Biochemist: An arginine sits on a helix near the start of our target, cytidine deaminase, with an acidic residue about a turn away on either side. The binder is a nanobody, and both chains are numbered sequentially.

The target sequence is: MDNIELLRLAEDARQHSYAPYSGFRVGAALLTKSGKVYTGCNIECASLGGTNCAERTAIFKAISEGDKDIYKIAIASDNSENNEQTYPCGICRQVIIEFGSDIKIITGYTKGEVFEHSIKDLLPNYFSGNDLK

The starting nanobody is: EVQLVESGGGLVQAGGSLRLSCAASGFTSSIPRYTWYRQAPGKEREWVAAIDSYGETRYADSVKGRFTISRDNSKNTVYLQMNSLKPEDTAVYYCNVLGRLRPHVYQLYWGQGTQVTVSS

Computed backbone of the complex, before any changes:
Amino acid sequence: MDNIELLRLAEDARQHSYAPYSGFRVGAALLTKSGKVYTGCNIECASLGGTNCAERTAIFKAISEGDKDIYKIAIASDNSENNEQTYPCGICRQVIIEFGSDIKIITGYTKGEVFEHSIKDLLPNYFSGNDLK
Amino acid sequence: EVQLVESGGGLVQAGGSLRLSCAASGFTSSIPRYTWYRQAPGKEREWVAAIDSYGETRYADSVKGRFTISRDNSKNTVYLQMNSLKPEDTAVYYCNVLGRLRPHVYQLYWGQGTQVTVSS
Repeated sequence: MDNIELLRLAEDARQHSYAPYSGFRVGAALLTKSGKVYTGCNIECASLGGTNCAERTAIFKAISEGDKDIYKIAIASDNSENNEQTYPCGICRQVIIEFGSDIKIITGYTKGEVFEHSIKDLLPNYFSGNDLK
Repeated sequence: EVQLVESGGGLVQAGGSLRLSCAASGFTSSIPRYTWYRQAPGKEREWVAAIDSYGETRYADSVKGRFTISRDNSKNTVYLQMNSLKPEDTAVYYCNVLGRLRPHVYQLYWGQGTQVTVSS
């Protein structure tokens, strides 16, 4: 699956967003190394600390089904249509890198420019389980 | 059971044409996307062409203008028309299908491949 195709699934996933407080829709598509795809969207909570991002929605779905080998995560938002890249927030970067430092993050817009990043480049010198020993 | 069967490979002289087919069976919903890959001996598998459910096509630069991907949804079949073949096109060609398992969950499926050999 190429990056444009994965990003298209992320763009479509926005349609299920629950974002009454921000009005900002985000979708994510997670590709496993075995070739399975999980999609998710942002789910807001009035207590904003309870809000769950699109990436974590997709990650939690995959992990709860036993799929831990994450290869790529594509992220799209309403701002993607303005050629703006949608990056994961700091909490989501930490959650993503927990499952592998080589995970690729796909951003951009399918009708525009598409970008690939390594999660390690987005979260340098990250906190890991080694820091808890 | 999901099955992908590639056919249409063979030996052809440089400048010739071949048409590959991939018949997909065991899917209960429409197929969102078909992709062709190829792998030459000693090389990594290379993306060649894709067609989505909207009919939009994409091609690797190495095959643009020579290869045409198409789909027949009534037969769950994807085709690769390969014209102006070059010895560099010699590879095993693989069909790849994105299948929907359930809402919001998908799986990639691979065929076993068909050999294409282009003689100089």

Structural biologist: Every structure and outcome here is a model's prediction, plausible but untested by experiment. The starting nanobody has no reliable pose on the target. Each step is judged against the working design, meaning the best so far.

Biochemist: The first step is R102K in CDR3, with no contacts yet assignable to the arginine. Will the target be bound less tightly?

Structural biologist: Yes, less tightly, the model predicts, so R102 stays. Lysine keeps the charge but has less reach and fewer hydrogen-bond donors. With neither version docking convincingly, the contacts offer no explanation.

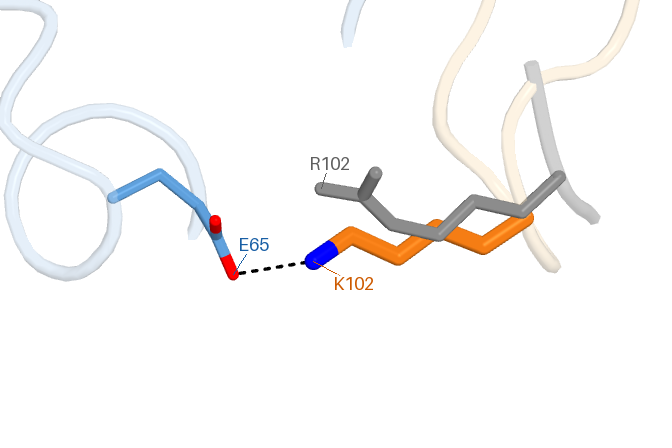
R102K near target E65, with the old side chain in gray, the new one in orange and target residues in blue. Dashes in these pictures mark polar contacts in a single prediction; only those that persist from model to model count as bonds in the text.

Biochemist: Y54 in CDR2 has no assignable contacts either. What's the verdict on Y54R?

Structural biologist: Favourable: predicted binding improves, and this becomes the working design. A pose emerges, with the new arginine close to target R8. Like charges would hardly explain a gain, but target D12 is also nearby and may welcome a long, positive side chain.

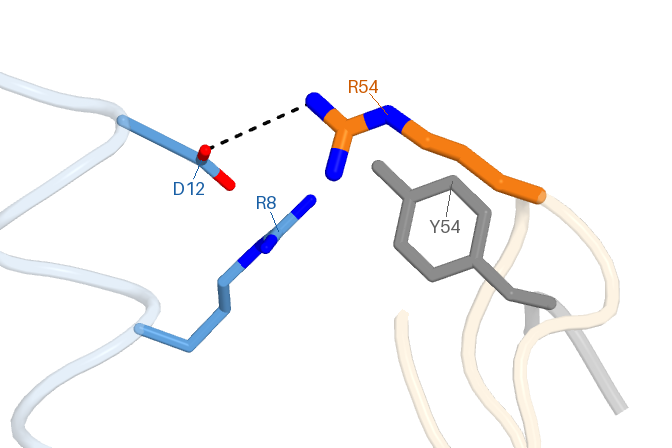
Y54R with target R8 and D12.

Biochemist: In that pose, Q107 in CDR3 hydrogen-bonds to the backbone of target S34 and G35. Does Q107E improve recognition?

Structural biologist: No, predicted recognition worsens, and the pose becomes uncertain. Glutamine's amide can donate hydrogen bonds to backbone carbonyls, whereas charged glutamate can only accept them. That probably accounts for it, and we keep Q107.

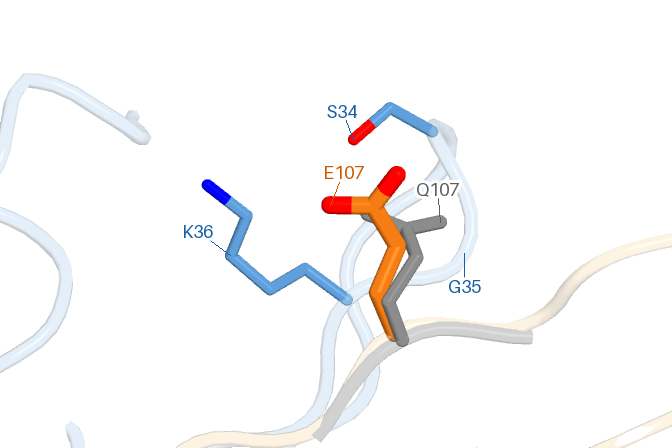
Q107E with target S34, G35 and K36.

Biochemist: T35 in CDR1 rests against target E5 and hydrogen-bonds to it. Is T35I likely to hurt the interaction?

Structural biologist: Yes, it likely hurts a great deal, leaving no dependable pose. Isoleucine removes the hydroxyl and adds hydrocarbon bulk, presumably a poor neighbour for a carboxylate. T35 remains.

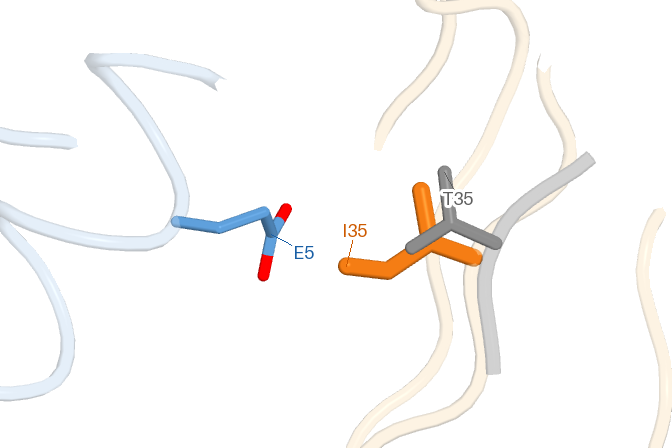
T35I with target E5.

Biochemist: Back to the binder's R54, beside the like charge of target R8. Will the target be bound less tightly after R54I?

Structural biologist: Yes, less tightly in the prediction, and the docking is no longer clear. Isoleucine removes any repulsion, yet like the original tyrosine it fares worse than arginine. I infer that positive charge is useful here overall, and R54 stays.

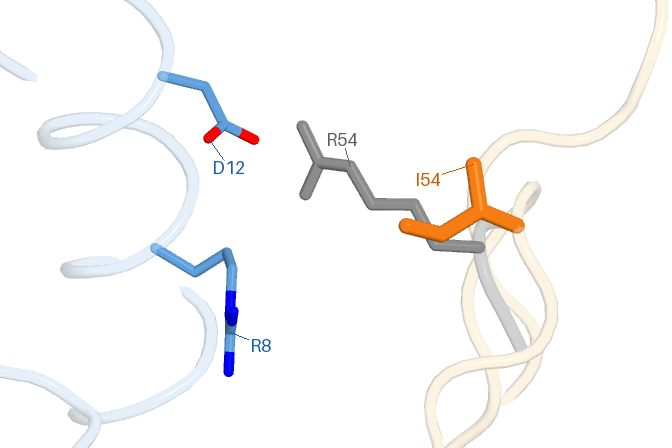
R54I with target R8 and D12.

Biochemist: Next come R58W, H104Y and Q107F together. R58 in CDR2 lies against target I4 and hydrogen-bonds to the backbone of target T110. H104 in CDR3 packs against target H16 and hydrogen-bonds to target T39, including backbone to backbone. Q107 holds the backbone of target S34 and G35. What's the verdict?

Structural biologist: Unfavourable, with much weaker predicted binding, so none is kept. The model cannot place this variant with confidence. Large aromatics may crowd the interface and disrupt its hydrogen bonds, but we can't apportion the blame.

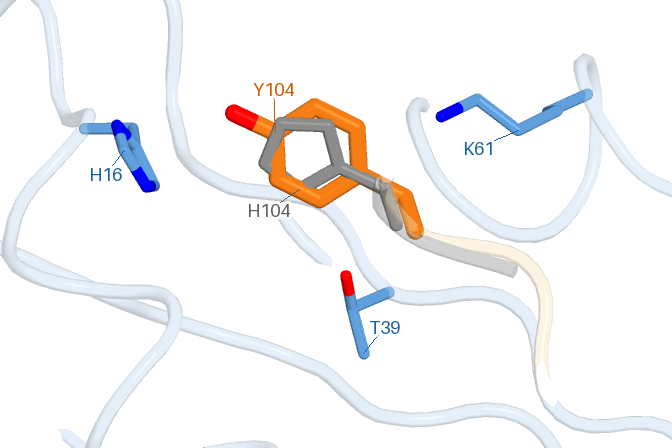
H104Y, with the variant laid onto the earlier design's pose, beside target H16, T39 and K61.

Biochemist: Another combination is R54Y, E56P and L108F. R54 is near target R8, and E56 in CDR2 forms a salt bridge with that same arginine. L108 in CDR3 packs against target M1 and G35 and pairs its backbone with the glycine's. Does this improve recognition?

Structural biologist: No, computed recognition worsens sharply, with no settled pose, and we drop the set. It undoes the earlier gain at 54, replaces a salt-bridging residue with rigid proline, and enlarges a packed leucine. Any of those could contribute.

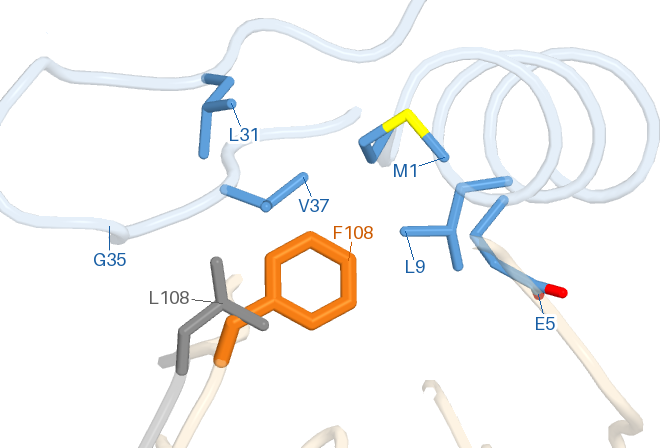
L108F with target M1, E5, L9, L31, G35 and V37.

Biochemist: L101 in CDR3 only grazes target K36. Is L101P likely to hurt?

Structural biologist: Yes, it is expected to hurt badly, so leucine stays. The pose is lost, which so slight a contact doesn't explain. Proline restricts the backbone and lacks an amide hydrogen, so it may distort the loop.

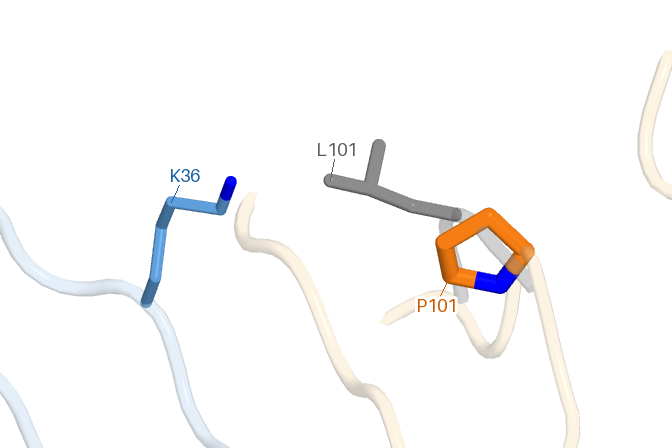
L101P with target K36.

Biochemist: R54 still sits by target R8. Will the target be bound less tightly after R54K?

Structural biologist: No, about equally tightly by prediction, and the working design keeps arginine. Lysine makes no lasting target contact, while the binder's R58 now comes near target R8. Both basic residues outperform tyrosine and isoleucine at 54, which suggests that charge matters more than a particular contact.

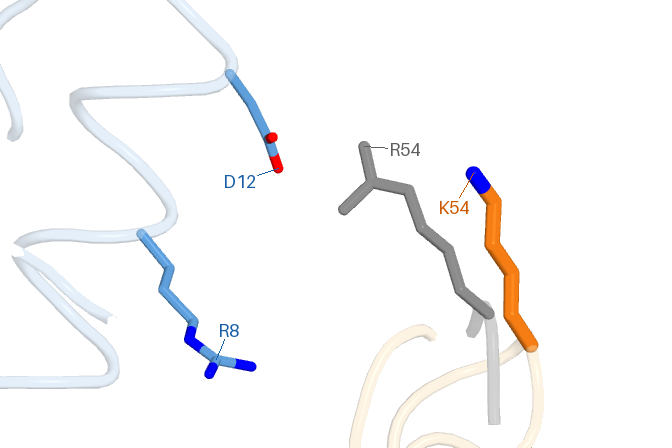
R54K with target R8 and D12.

Biochemist: Next door in CDR2, S53 has no persistent contact with the target. What's the verdict on S53D?

Structural biologist: Favourable: modelled binding improves, and D53 joins the working design. The aspartate makes no persistent contact either, so there is no direct explanation. It might steady the loop or attract target R8 from a distance.

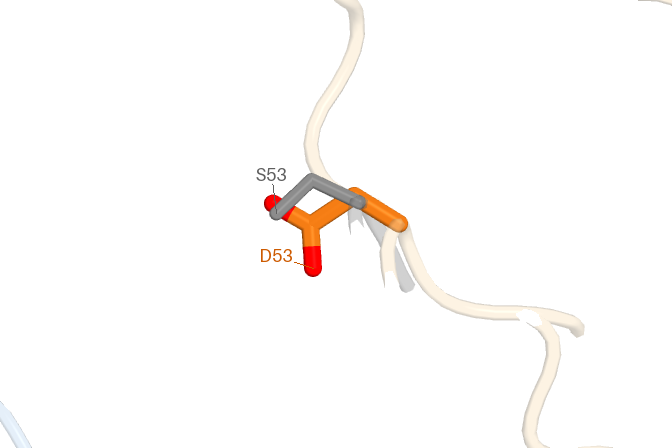
S53D, with no target residue close enough to be drawn.

Biochemist: L98 in CDR3 nestles against target M1 and L9. Does L98T improve recognition?

Structural biologist: No, predicted recognition is far worse, and no convincing pose remains. Threonine is shorter and more polar, so it probably leaves that hydrophobic patch poorly covered. We retain L98.

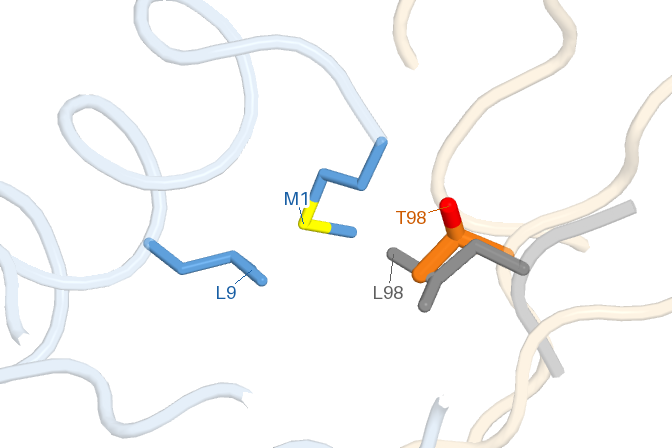
L98T with target M1 and L9.

Biochemist: Now S29N and R33S in CDR1, with T57I in CDR2. S29 and T57 have no regular target contacts, but R33 packs against target E5 and forms a salt bridge with it. Is this likely to hurt?

Structural biologist: No, it should actually help, according to the model, and all three are carried forward. S33 hydrogen-bonds to target E5, while N29 and I57 make no regular contacts. The binder's T35 and W47 lose their hydrogen bonds to that glutamate, so those particular bonds seem dispensable in this setting. A smaller residue at 33 may let the surfaces settle differently, but no single mutation can take the credit.

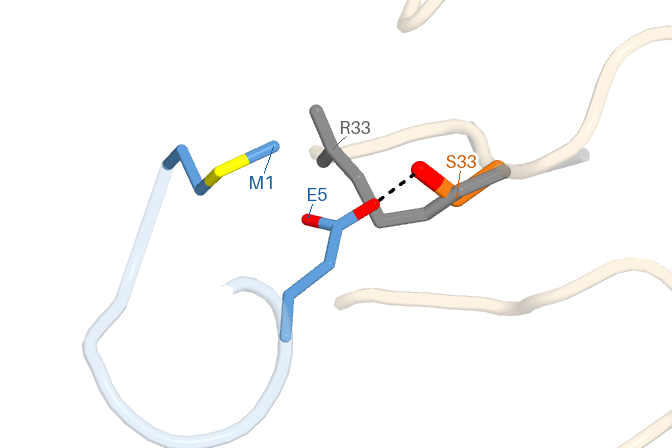
R33S with target M1 and E5.

Biochemist: With S33 now hydrogen-bonded to target E5, will the target be bound less tightly after S33T?

Structural biologist: Yes, the prediction is for looser binding, so serine stays. Threonine keeps the hydrogen bond and also presses against target E5. Its extra methyl may be more crowding than useful packing.

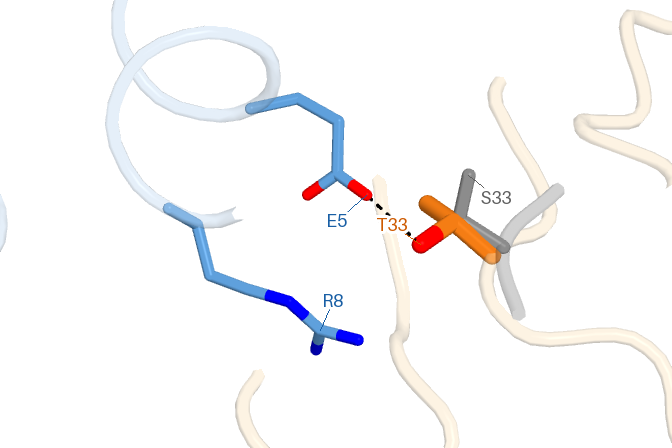
S33T with target E5 and R8.

Biochemist: In the current working design, L101 packs against target K36. What's the verdict on L101F?

Structural biologist: Unfavourable, with far weaker computed binding, and L101 is kept. Phenylalanine only brushes the lysine, and over in CDR2, D52 stops packing against target R8. The ring may shift how the whole nanobody sits. Taken with the proline result, this suggests that the loop depends on leucine's shape and flexibility.

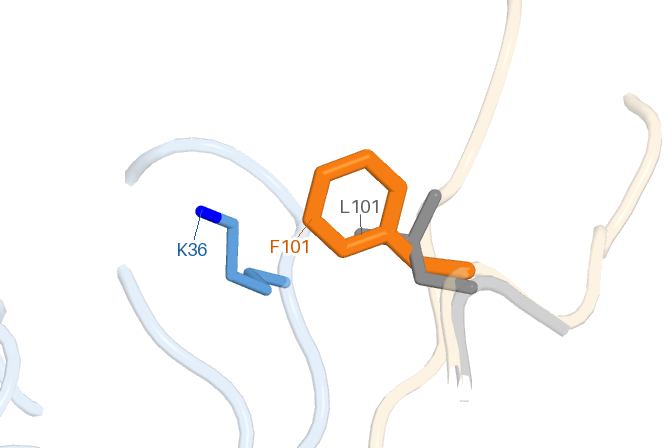
L101F with target K36.

Biochemist: By now the binder's D53 forms a salt bridge with target R8. Does D53N improve recognition?

Structural biologist: No, modelled recognition worsens, so we keep D53. Asparagine scarcely reaches the arginine, and the binder's D52 again loses its packing there. Since asparagine is nearly the same size as aspartate, and neutral serine also does worse, the negative charge is probably what counts.

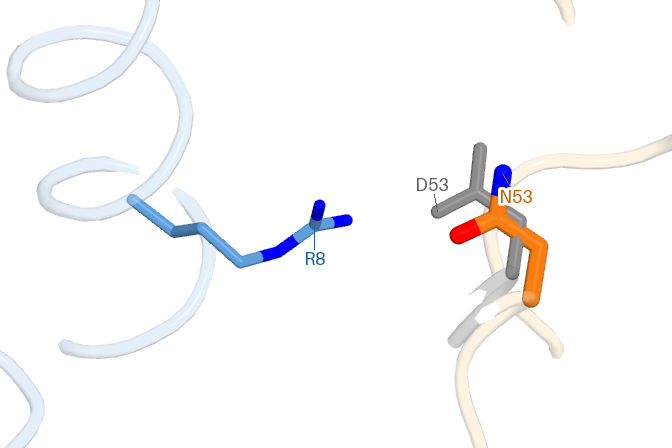
D53N with target R8.

Biochemist: Returning to S33 and its hydrogen bond to target E5, is S33H likely to hurt?

Structural biologist: Yes, it likely weakens the interaction, and S33 stays. Histidine both hydrogen-bonds to target E5 and packs against it, and the binder's R58 gains a salt bridge to the same glutamate. As with threonine, added contact brings no predicted benefit, so this spot seems to prefer a very small side chain.

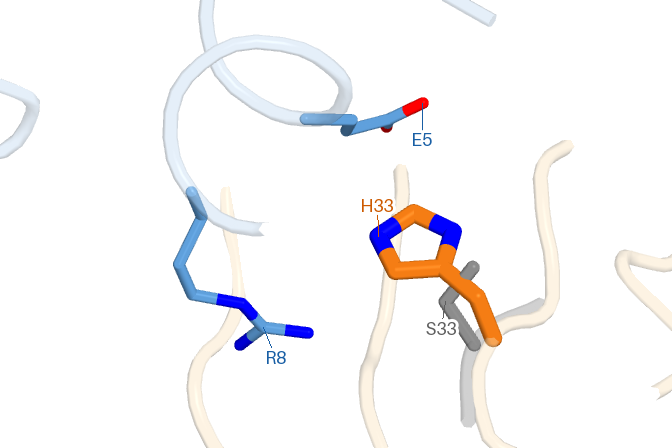
S33H with target E5 and R8.

Biochemist: P32 in CDR1 makes only glancing contact with target R8. Will the target be bound less tightly after P32V?

Structural biologist: No, more tightly, the model predicts, and V32 enters the working design. Valine lightly touches target R8 and L9. Those contacts seem too slight to explain the gain, and releasing proline's hold on the backbone may contribute.

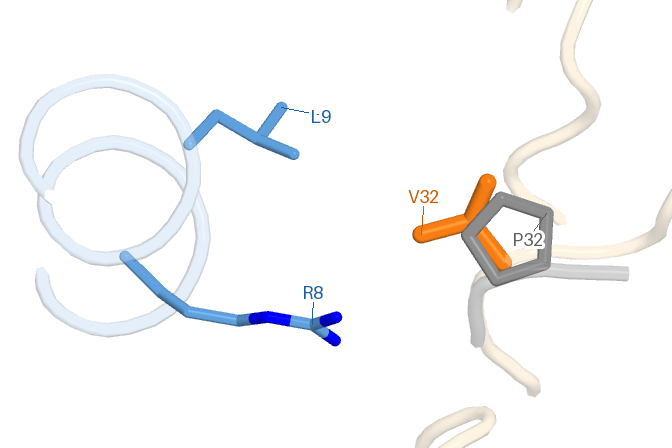
P32V with target R8 and L9.

Biochemist: Which design comes out best overall?

Structural biologist: That last one, carrying S29N, P32V, R33S, S53D, Y54R and T57I. It is predicted to bind far better than the starting nanobody, and its modelled interface is confident.

Its sequence is: EVQLVESGGGLVQAGGSLRLSCAASGFTNSIVSYTWYRQAPGKEREWVAAIDDRGEIRYADSVKGRFTISRDNSKNTVYLQMNSLKPEDTAVYYCNVLGRLRPHVYQLYWGQGTQVTVSS

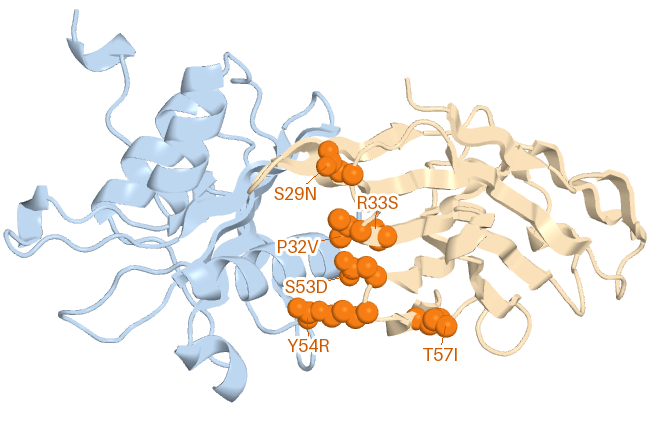
The whole final complex, with the target in pale blue, the binder in pale orange and the side chains that differ from the start as orange spheres.

Biochemist: So what does this target want from a binder?

Structural biologist: On the target's first helix, the predictions favor matched charges. The binder's D52 and D53 form salt bridges with target R8, while R54 packs against that arginine and bridges to target D12. Position 53 does best with an acid and 54 with a base. A small hydroxyl side chain at 33 suits target E5. Nearby, the binder's R58 pairs with target D2 and rests on I4, while framework W47 lies against target D2 and framework Y37 hydrogen-bonds to the backbone of target M1.

Along the target's exposed strand, they favor a CDR3 that pairs backbone to backbone: H104 with target T39, Y106 with target V37, and L108 with target G35. Hydrophobic side chains add packing, with L98 and L108 on target M1, Y106 on target L9, V105 on target Y38, and L101 on target K36. Q107 offers a neutral amide to target S34, G35 and K36, and R102 reaches target E65.

The predictions argue against enlarging the binder's serine at 33, putting isoleucine at 35, removing the charges at 53 or 54, making 98 small and polar, placing proline or phenylalanine at 101, shortening 102 to lysine, or making 107 acidic.